# Shaping a minibinder against invasion associated locus B

The target is invasion associated locus B from Hyphomicrobiales, possibly a single domain of the protein. Its binding site combines nonpolar strand residues, a short helical segment and neighboring loops, with arginine and glutamate supplying charge.

Target sequence: MPGAAMAQGVSKGMHGDWETRCDKPPGAQGEVCSMMQFVTAEDRDNVGLSVIVLKTADKKAKVMRVLAPLGVLLPSGLGLKIDQNEMGRAGFVRCLPDGCLAEVILDDELIKKLRDGKTATFVIFQTPEEGIGIPISLTGFGPGFDALP

Starting binder, 92 residues: NPDEEYVPDYDNNSFKNLSPRAYMLLISRNHMNYGRWLARKYGIDVSEFLDILQERRELALSGVSDEEFERRKKEMKPELIRIWRKVERMLQ

Here is the predicted structure of the unmutated complex.
Amino acid sequence: MPGAAMAQGVSKGMHGDWETRCDKPPGAQGEVCSMMQFVTAEDRDNVGLSVIVLKTADKKAKVMRVLAPLGVLLPSGLGLKIDQNEMGRAGFVRCLPDGCLAEVILDDELIKKLRDGKTATFVIFQTPEEGIGIPISLTGFGPGFDALP
Amino acid sequence: NPDEEYVPDYDNNSFKNLSPRAYMLLISRNHMNYGRWLARKYGIDVSEFLDILQERRELALSGVSDEEFERRKKEMKPELIRIWRKVERMLQ
């Protein structure tokens, strides 16, 4: 079973390190698919991060959802680096029982950087100044993203 | 409003890469707002936390060189962490 608490649907396999999962809820015009990774910080088994990427059903938006562990400092936000490049910080929407959620609309520029990159490092903060970097593989991001319906 | 849920002041639903001083202003403001919210909700004393965050905002607005800015930012880091840990203990 995947380690990510947000996993839904049936696995349709992997593109590199990204698992595609799809579901066909009653009344839907087709399958609803996303691709995802769940990773833990090195040397911190209880600090995990789920990253989920999907396209909305109307195909007008591409969305990344990041579920960070409880206990993060909300005012510090969620940082992202792609390889050596700083992408900045995004805000958390709310905390749920299984983590604090950031939801980001992916524009074409950010998608290109994710497609071309090797590692995306998400940075969560437990103090105002010191972040914990959680790297995720971008191997398979491009093909996996293109295969999303 | 003391019943209002805390929401950080981020201006969009996308990643935004700001200059180091702009980041310090934004992050310090967010933490000051959070500290004020904590004080209202739990009745704790956050004055030390607000004071050091204000010092960081003043540094970000100062006319010092970028090199001096980064040096002073680094110097303030241990004290900021110590003060936050005090606040954290008050919440436990």

All structures here are computed, and every binding outcome is a prediction drawn from them rather than a measurement. Each candidate introduces mutations into the binder that is currently the running best.

## Lysine 16 to arginine

The binder's loop residue Lys16 shares a backbone hydrogen bond with target Arg89. Does arginine improve complementarity?

Prediction: No, binding is essentially unchanged, and Lys16 stays. The bond persists, probably because it needs neither side chain, and binder Phe15 gains contact with target Leu110.

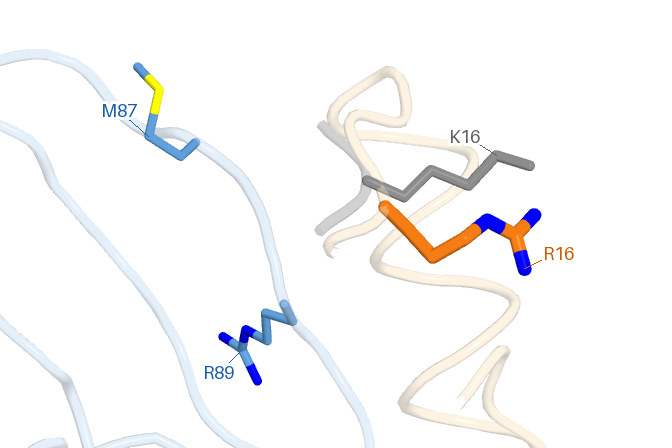
Lysine 16 to arginine near target Met87 and Arg89, with the old side chain gray, the new orange and target residues blue. Each close-up shows one of several predicted models, with close polar atoms joined by dashes; the description keeps to bonds found in a majority of the models.

## Tyrosine 10 to tryptophan, tryptophan 84 to tyrosine

Binder loop residue Tyr10 hydrogen-bonds to the target backbone from Pro75 to Gly77. Trp84, in helix 3, touches target Leu73, Thr127 and Pro128 and bonds to Gln126's backbone. Does swapping these aromatics give better binding?

Prediction: Yes, better, and both mutations carry forward. Those hydrogen bonds disappear, but Trp10 adds packing against target Ser76 and Arg89 while Tyr84 keeps the old packing. Broader ring contact may outweigh the lost bonds.

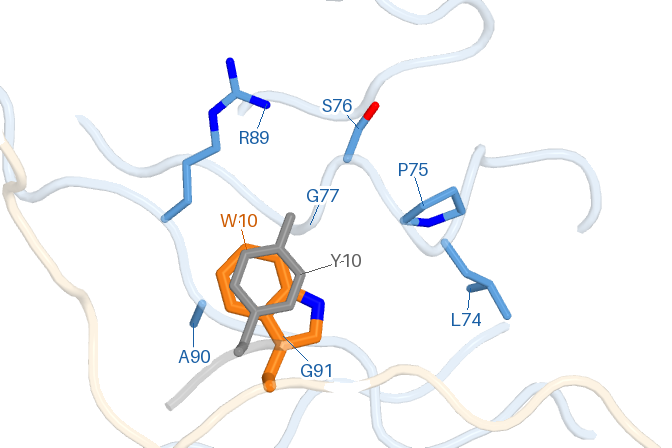
Tyrosine 10 to tryptophan near target Ser76, Gly77 and Arg89.

## Phenylalanine 15 to methionine, asparagine 17 to valine

In the binder's loop, Phe15 nestles among target Leu78, Leu80, Met87, Arg89, Ala90 and Val104, while Asn17 only grazes Glu86 through Gly88. Are methionine and valine tolerated?

Prediction: No, much affinity is lost. No reliable complex emerges, perhaps because flexible methionine cannot fill the pocket as a ring does.

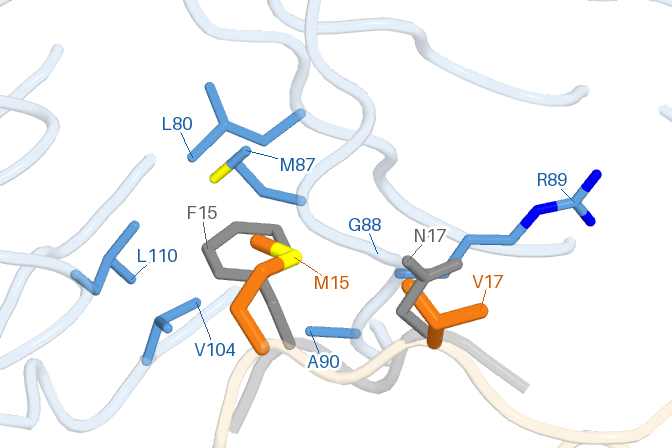
Phenylalanine 15 to methionine and asparagine 17 to valine near target Leu80 and Met87.

## Asparagine 13 to threonine, arginine 56 to histidine

Binder loop residue Asn13 pairs backbones with target Ile105, and Arg56, in helix 2, forms a salt bridge with target Glu129. Is binding impaired by threonine and histidine?

Prediction: Yes, severely. Thr13 keeps the backbone bond and packs against Ile105, but His56 finds no lasting partner, and some packing on target Leu73 and Ser76 disappears. The missing salt bridge is a plausible cause.

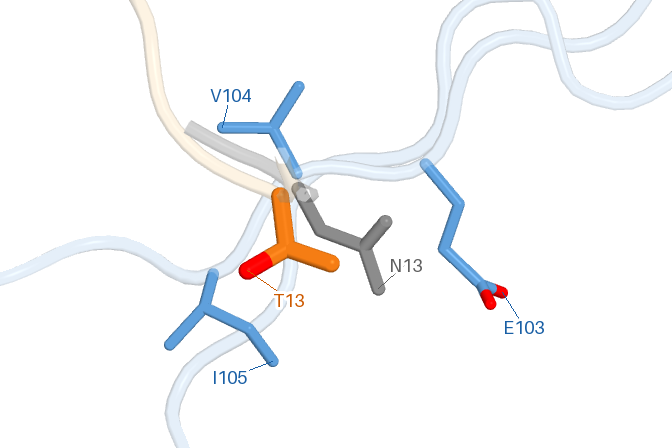
Asparagine 13 to threonine beside target Glu103, Val104 and Ile105.

## Isoleucine 27 to serine, arginine 56 to tyrosine

Binder Ile27, in helix 1, rests on target Ser76, and Arg56 pairs with target Glu129. Does this candidate hold on more tightly?

Prediction: Seemingly not; its grip loosens sharply. Its placement is uncertain, and losing either nonpolar bulk or positive charge could be responsible.

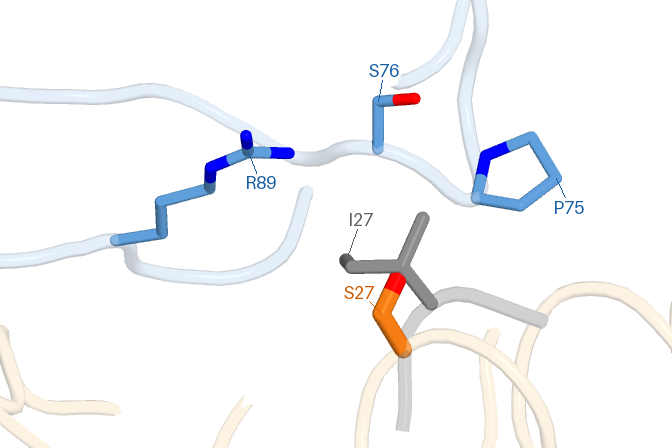
Isoleucine 27 to serine near target Pro75, Ser76 and Arg89.

## Lysine 16 to serine, tyrosine 84 to methionine

Binder Lys16 bonds to target Arg89's backbone, and Tyr84 lies against target Leu73, Thr127 and Pro128. Can this candidate out-bind the running best?

Prediction: No, it falls short. Ser16 keeps the bond, but Met84 reaches only Pro128, and other packing on target Leu73 and Glu129 is lost. A ring may brace this region better.

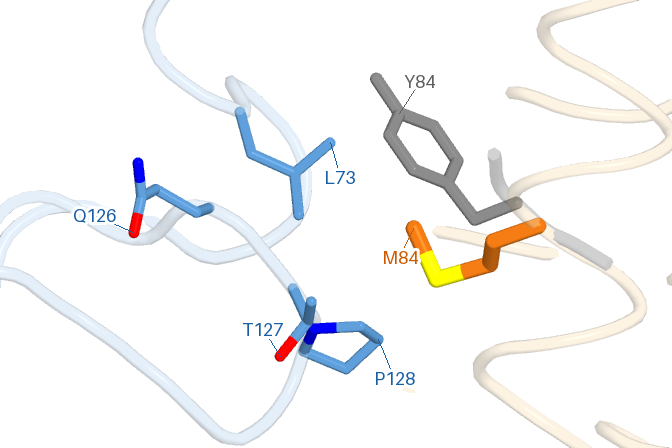
Tyrosine 84 to methionine near target Leu73, Thr127 and Pro128.

## Tyrosine 34 to isoleucine, arginine 56 to histidine

Binder Tyr34, in helix 1, covers target Leu73 and Pro75, while Arg56 bridges to target Glu129. Do isoleucine and histidine improve complementarity?

Prediction: No, binding worsens greatly, with no dependable docked structure. Every candidate replacing Arg56 fares badly, suggesting its charge matters, though each carries a second mutation.

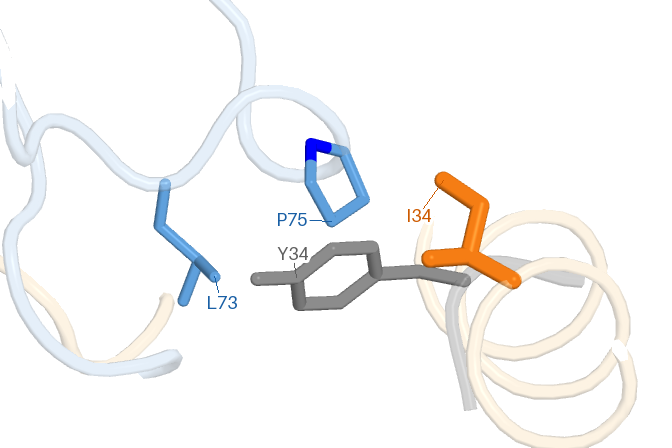
Tyrosine 34 to isoleucine, laid onto the earlier design's pose, near target Leu73 and Pro75.

## Phenylalanine 15 to histidine, histidine 31 to asparagine

Binder Phe15 fills the nonpolar pocket. His31, in helix 1, hydrogen-bonds to target Ser76 and touches Leu73, Pro75 and Pro128. Is binding better with these mutations?

Prediction: No, far worse. The model cannot place the binder confidently; a polar ring may suit the pocket poorly, and asparagine may cover too little surface.

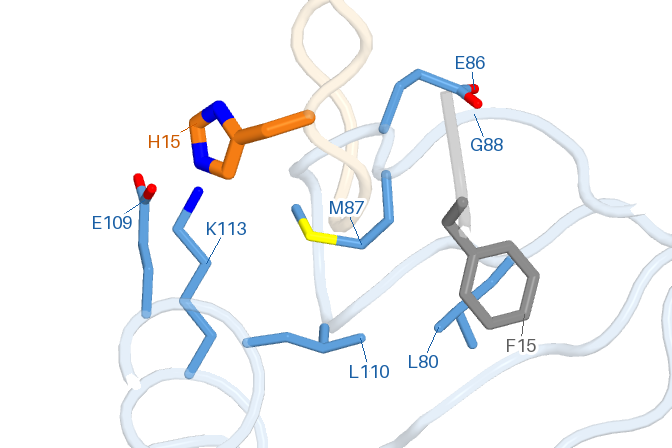
Phenylalanine 15 to histidine, laid onto the earlier design's pose, near target Leu80 and Met87.

## Isoleucine 27 to leucine

Binder Ile27 touches target Ser76. Is leucine tolerated without loss of affinity?

Prediction: Yes, and affinity even improves greatly, so Leu27 carries forward. It touches the same serine, so contacts do not explain the gain. Leucine's stronger preference for helices may contribute.

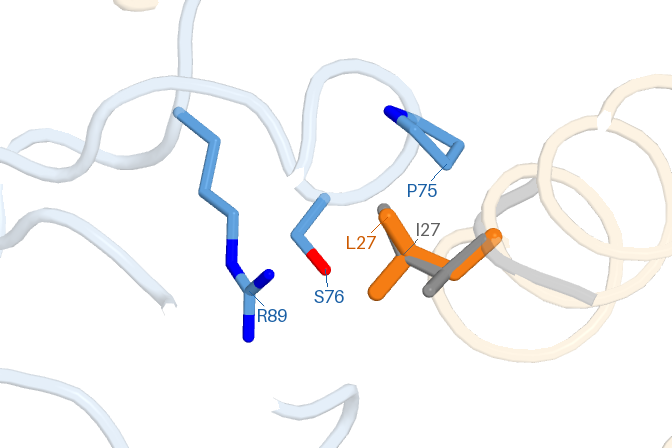
Isoleucine 27 to leucine near target Pro75, Ser76 and Arg89.

## Asparagine 13 to phenylalanine

Binder Asn13 now packs against target Ile105 as well as bonding to its backbone. Is binding impaired by phenylalanine?

Prediction: Yes, heavily. No convincing arrangement appears, possibly because the bulky ring obstructs the close approach that backbone pairing needs.

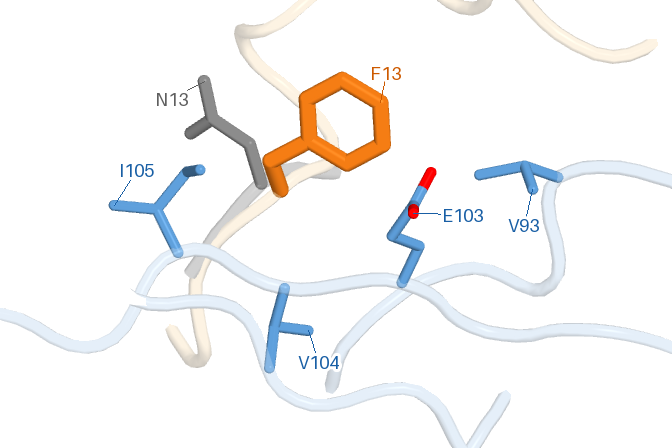
Asparagine 13 to phenylalanine near target Val93 and Ile105.

## Phenylalanine 15 to alanine

Binder Phe15 contacts the pocket around target Leu78, Leu80 and Val104. Does the alanine candidate hold on more tightly?

Prediction: Seemingly not; its grip loosens drastically, and its position is unresolved. This lone mutation suggests Phe15 is an anchor whose space a methyl group cannot fill.

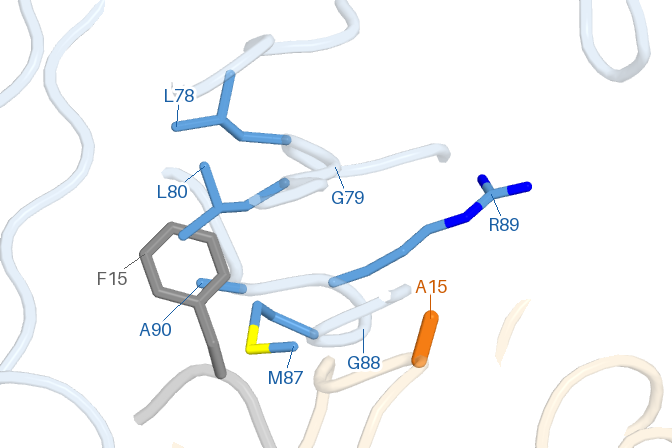
Phenylalanine 15 to alanine, laid onto the earlier design's pose, near target Leu78 and Leu80.

## Tryptophan 10 to tyrosine

Binder Trp10 lies across target Gly77, Arg89, Ala90 and Gly91. Can a candidate restoring tyrosine out-bind the running best?

Prediction: No, it falls far short. Tyr10 bonds to target Ser76's backbone but loses Arg89. Glycines leave the backbone exposed, which probably suits tryptophan's wider, flat face.

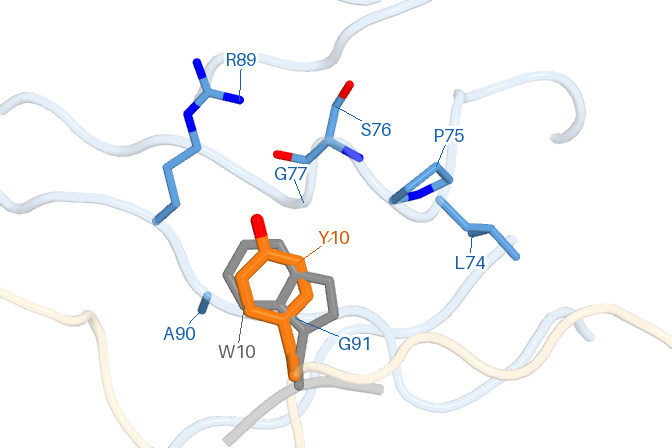
Tryptophan 10 to tyrosine near target Gly77, Arg89 and Gly91.

## Phenylalanine 15 to glutamine, arginine 85 to tyrosine

Binder Phe15 occupies its pocket, and Arg85, in helix 3, leans on target Thr127. Do glutamine and tyrosine improve complementarity?

Prediction: No, binding worsens markedly, leaving no trustworthy complex. Burying a polar amide is likely costly, though Tyr85 may share the blame.

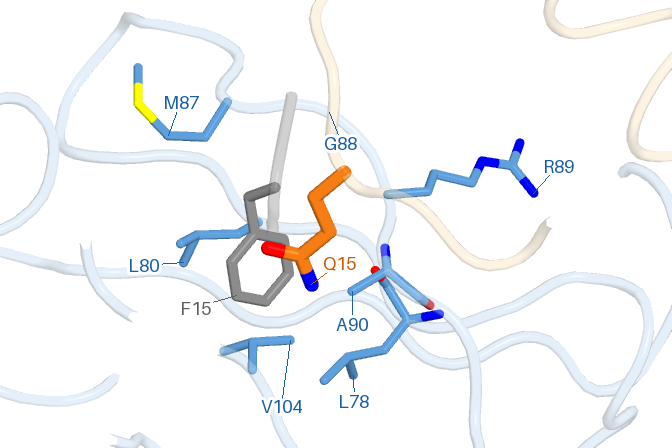
Phenylalanine 15 to glutamine, laid onto the earlier design's pose, near target Leu78, Leu80 and Val104.

## Leucine 27 to glutamine, histidine 31 to phenylalanine

Binder Leu27 and His31 both touch target Ser76, the histidine adding a hydrogen bond. Does this candidate bind better?

Prediction: No, much worse, and its docking is uncertain. Glutamine makes a nonpolar contact polar, and phenylalanine cannot supply the hydrogen bond; either could matter.

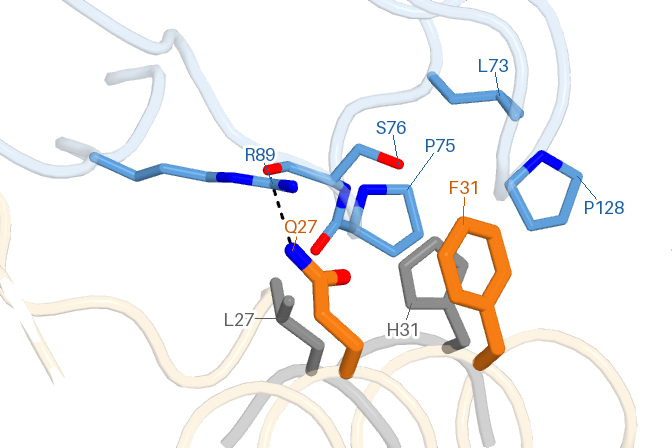
Leucine 27 to glutamine and histidine 31 to phenylalanine near target Pro75, Ser76 and Pro128.

## Isoleucine 81 to tyrosine

Binder Ile81, in helix 3, sits against target Glu129 and Glu130. Is tyrosine tolerated?

Prediction: No, affinity is lost. Tyr81 keeps Glu130 but trades Glu129 for target Thr127, suggesting the larger side chain fits less snugly.

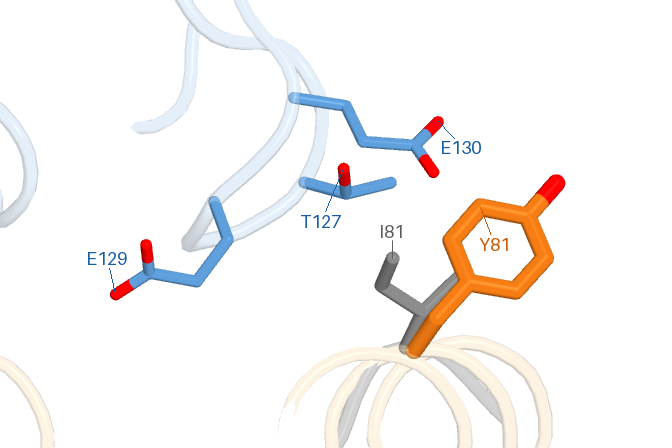
Isoleucine 81 to tyrosine near target Thr127, Glu129 and Glu130.

## Asparagine 17 to lysine, tyrosine 23 to aspartate

Binder Asn17 touches target Met87. Tyr23, in helix 1, packs against target Arg89 and bonds to its backbone. Is binding impaired by lysine and aspartate?

Prediction: Not at all; it is enhanced, and both mutations are kept. Lys17 contacts target Glu86, and Asp23 forms a salt bridge with Arg89. Matching opposite charges probably helps, though neither mutation is tested alone.

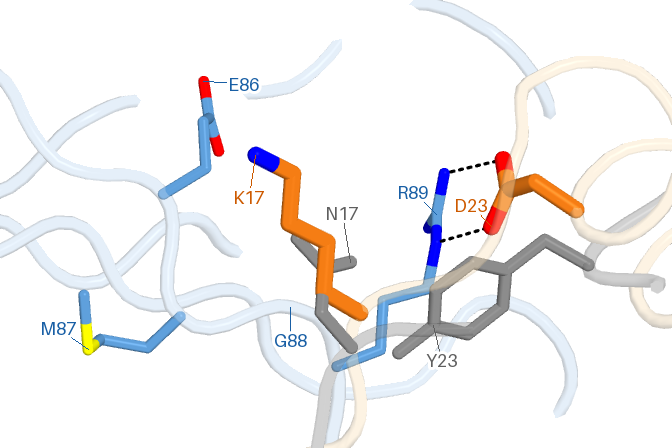
Asparagine 17 to lysine and tyrosine 23 to aspartate near target Glu86 and Arg89.

## What the target wants

This last candidate is the overall best, with predicted binding far better than the start. It carries Trp10, Lys17, Asp23, Leu27 and Tyr84, and its interface is modeled confidently.

Final sequence: NPDEEYVPDWDNNSFKKLSPRADMLLLSRNHMNYGRWLARKYGIDVSEFLDILQERRELALSGVSDEEFERRKKEMKPELIRIYRKVERMLQ

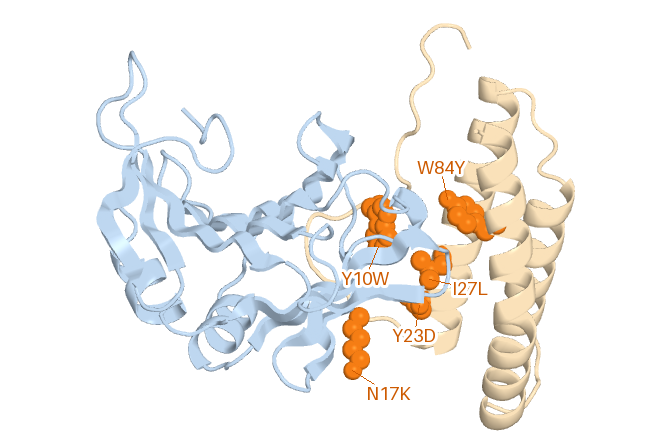
The final complex, target pale blue and binder pale orange, with side chains that differ from the start as orange spheres.

In the binder's loop, the predictions favor phenylalanine at 15 for the nonpolar pocket, tryptophan at 10 for the glycine-rich surface, and backbone pairing at 13 and 16. Around target Pro75 and Ser76, they favor binder Leu27 and, less certainly, hydrogen-bonding His31 and aromatic Tyr34. Paired mutations also point to a ring at binder position 84 and to complementary charges, with binder Lys17, Asp23 and Arg56 facing target Glu86, Arg89 and Glu129, respectively.

The predictions argue against small or polar side chains at binder position 15, a smaller ring at 10, polar replacements at 27, and bulky aromatics at 13 or 81.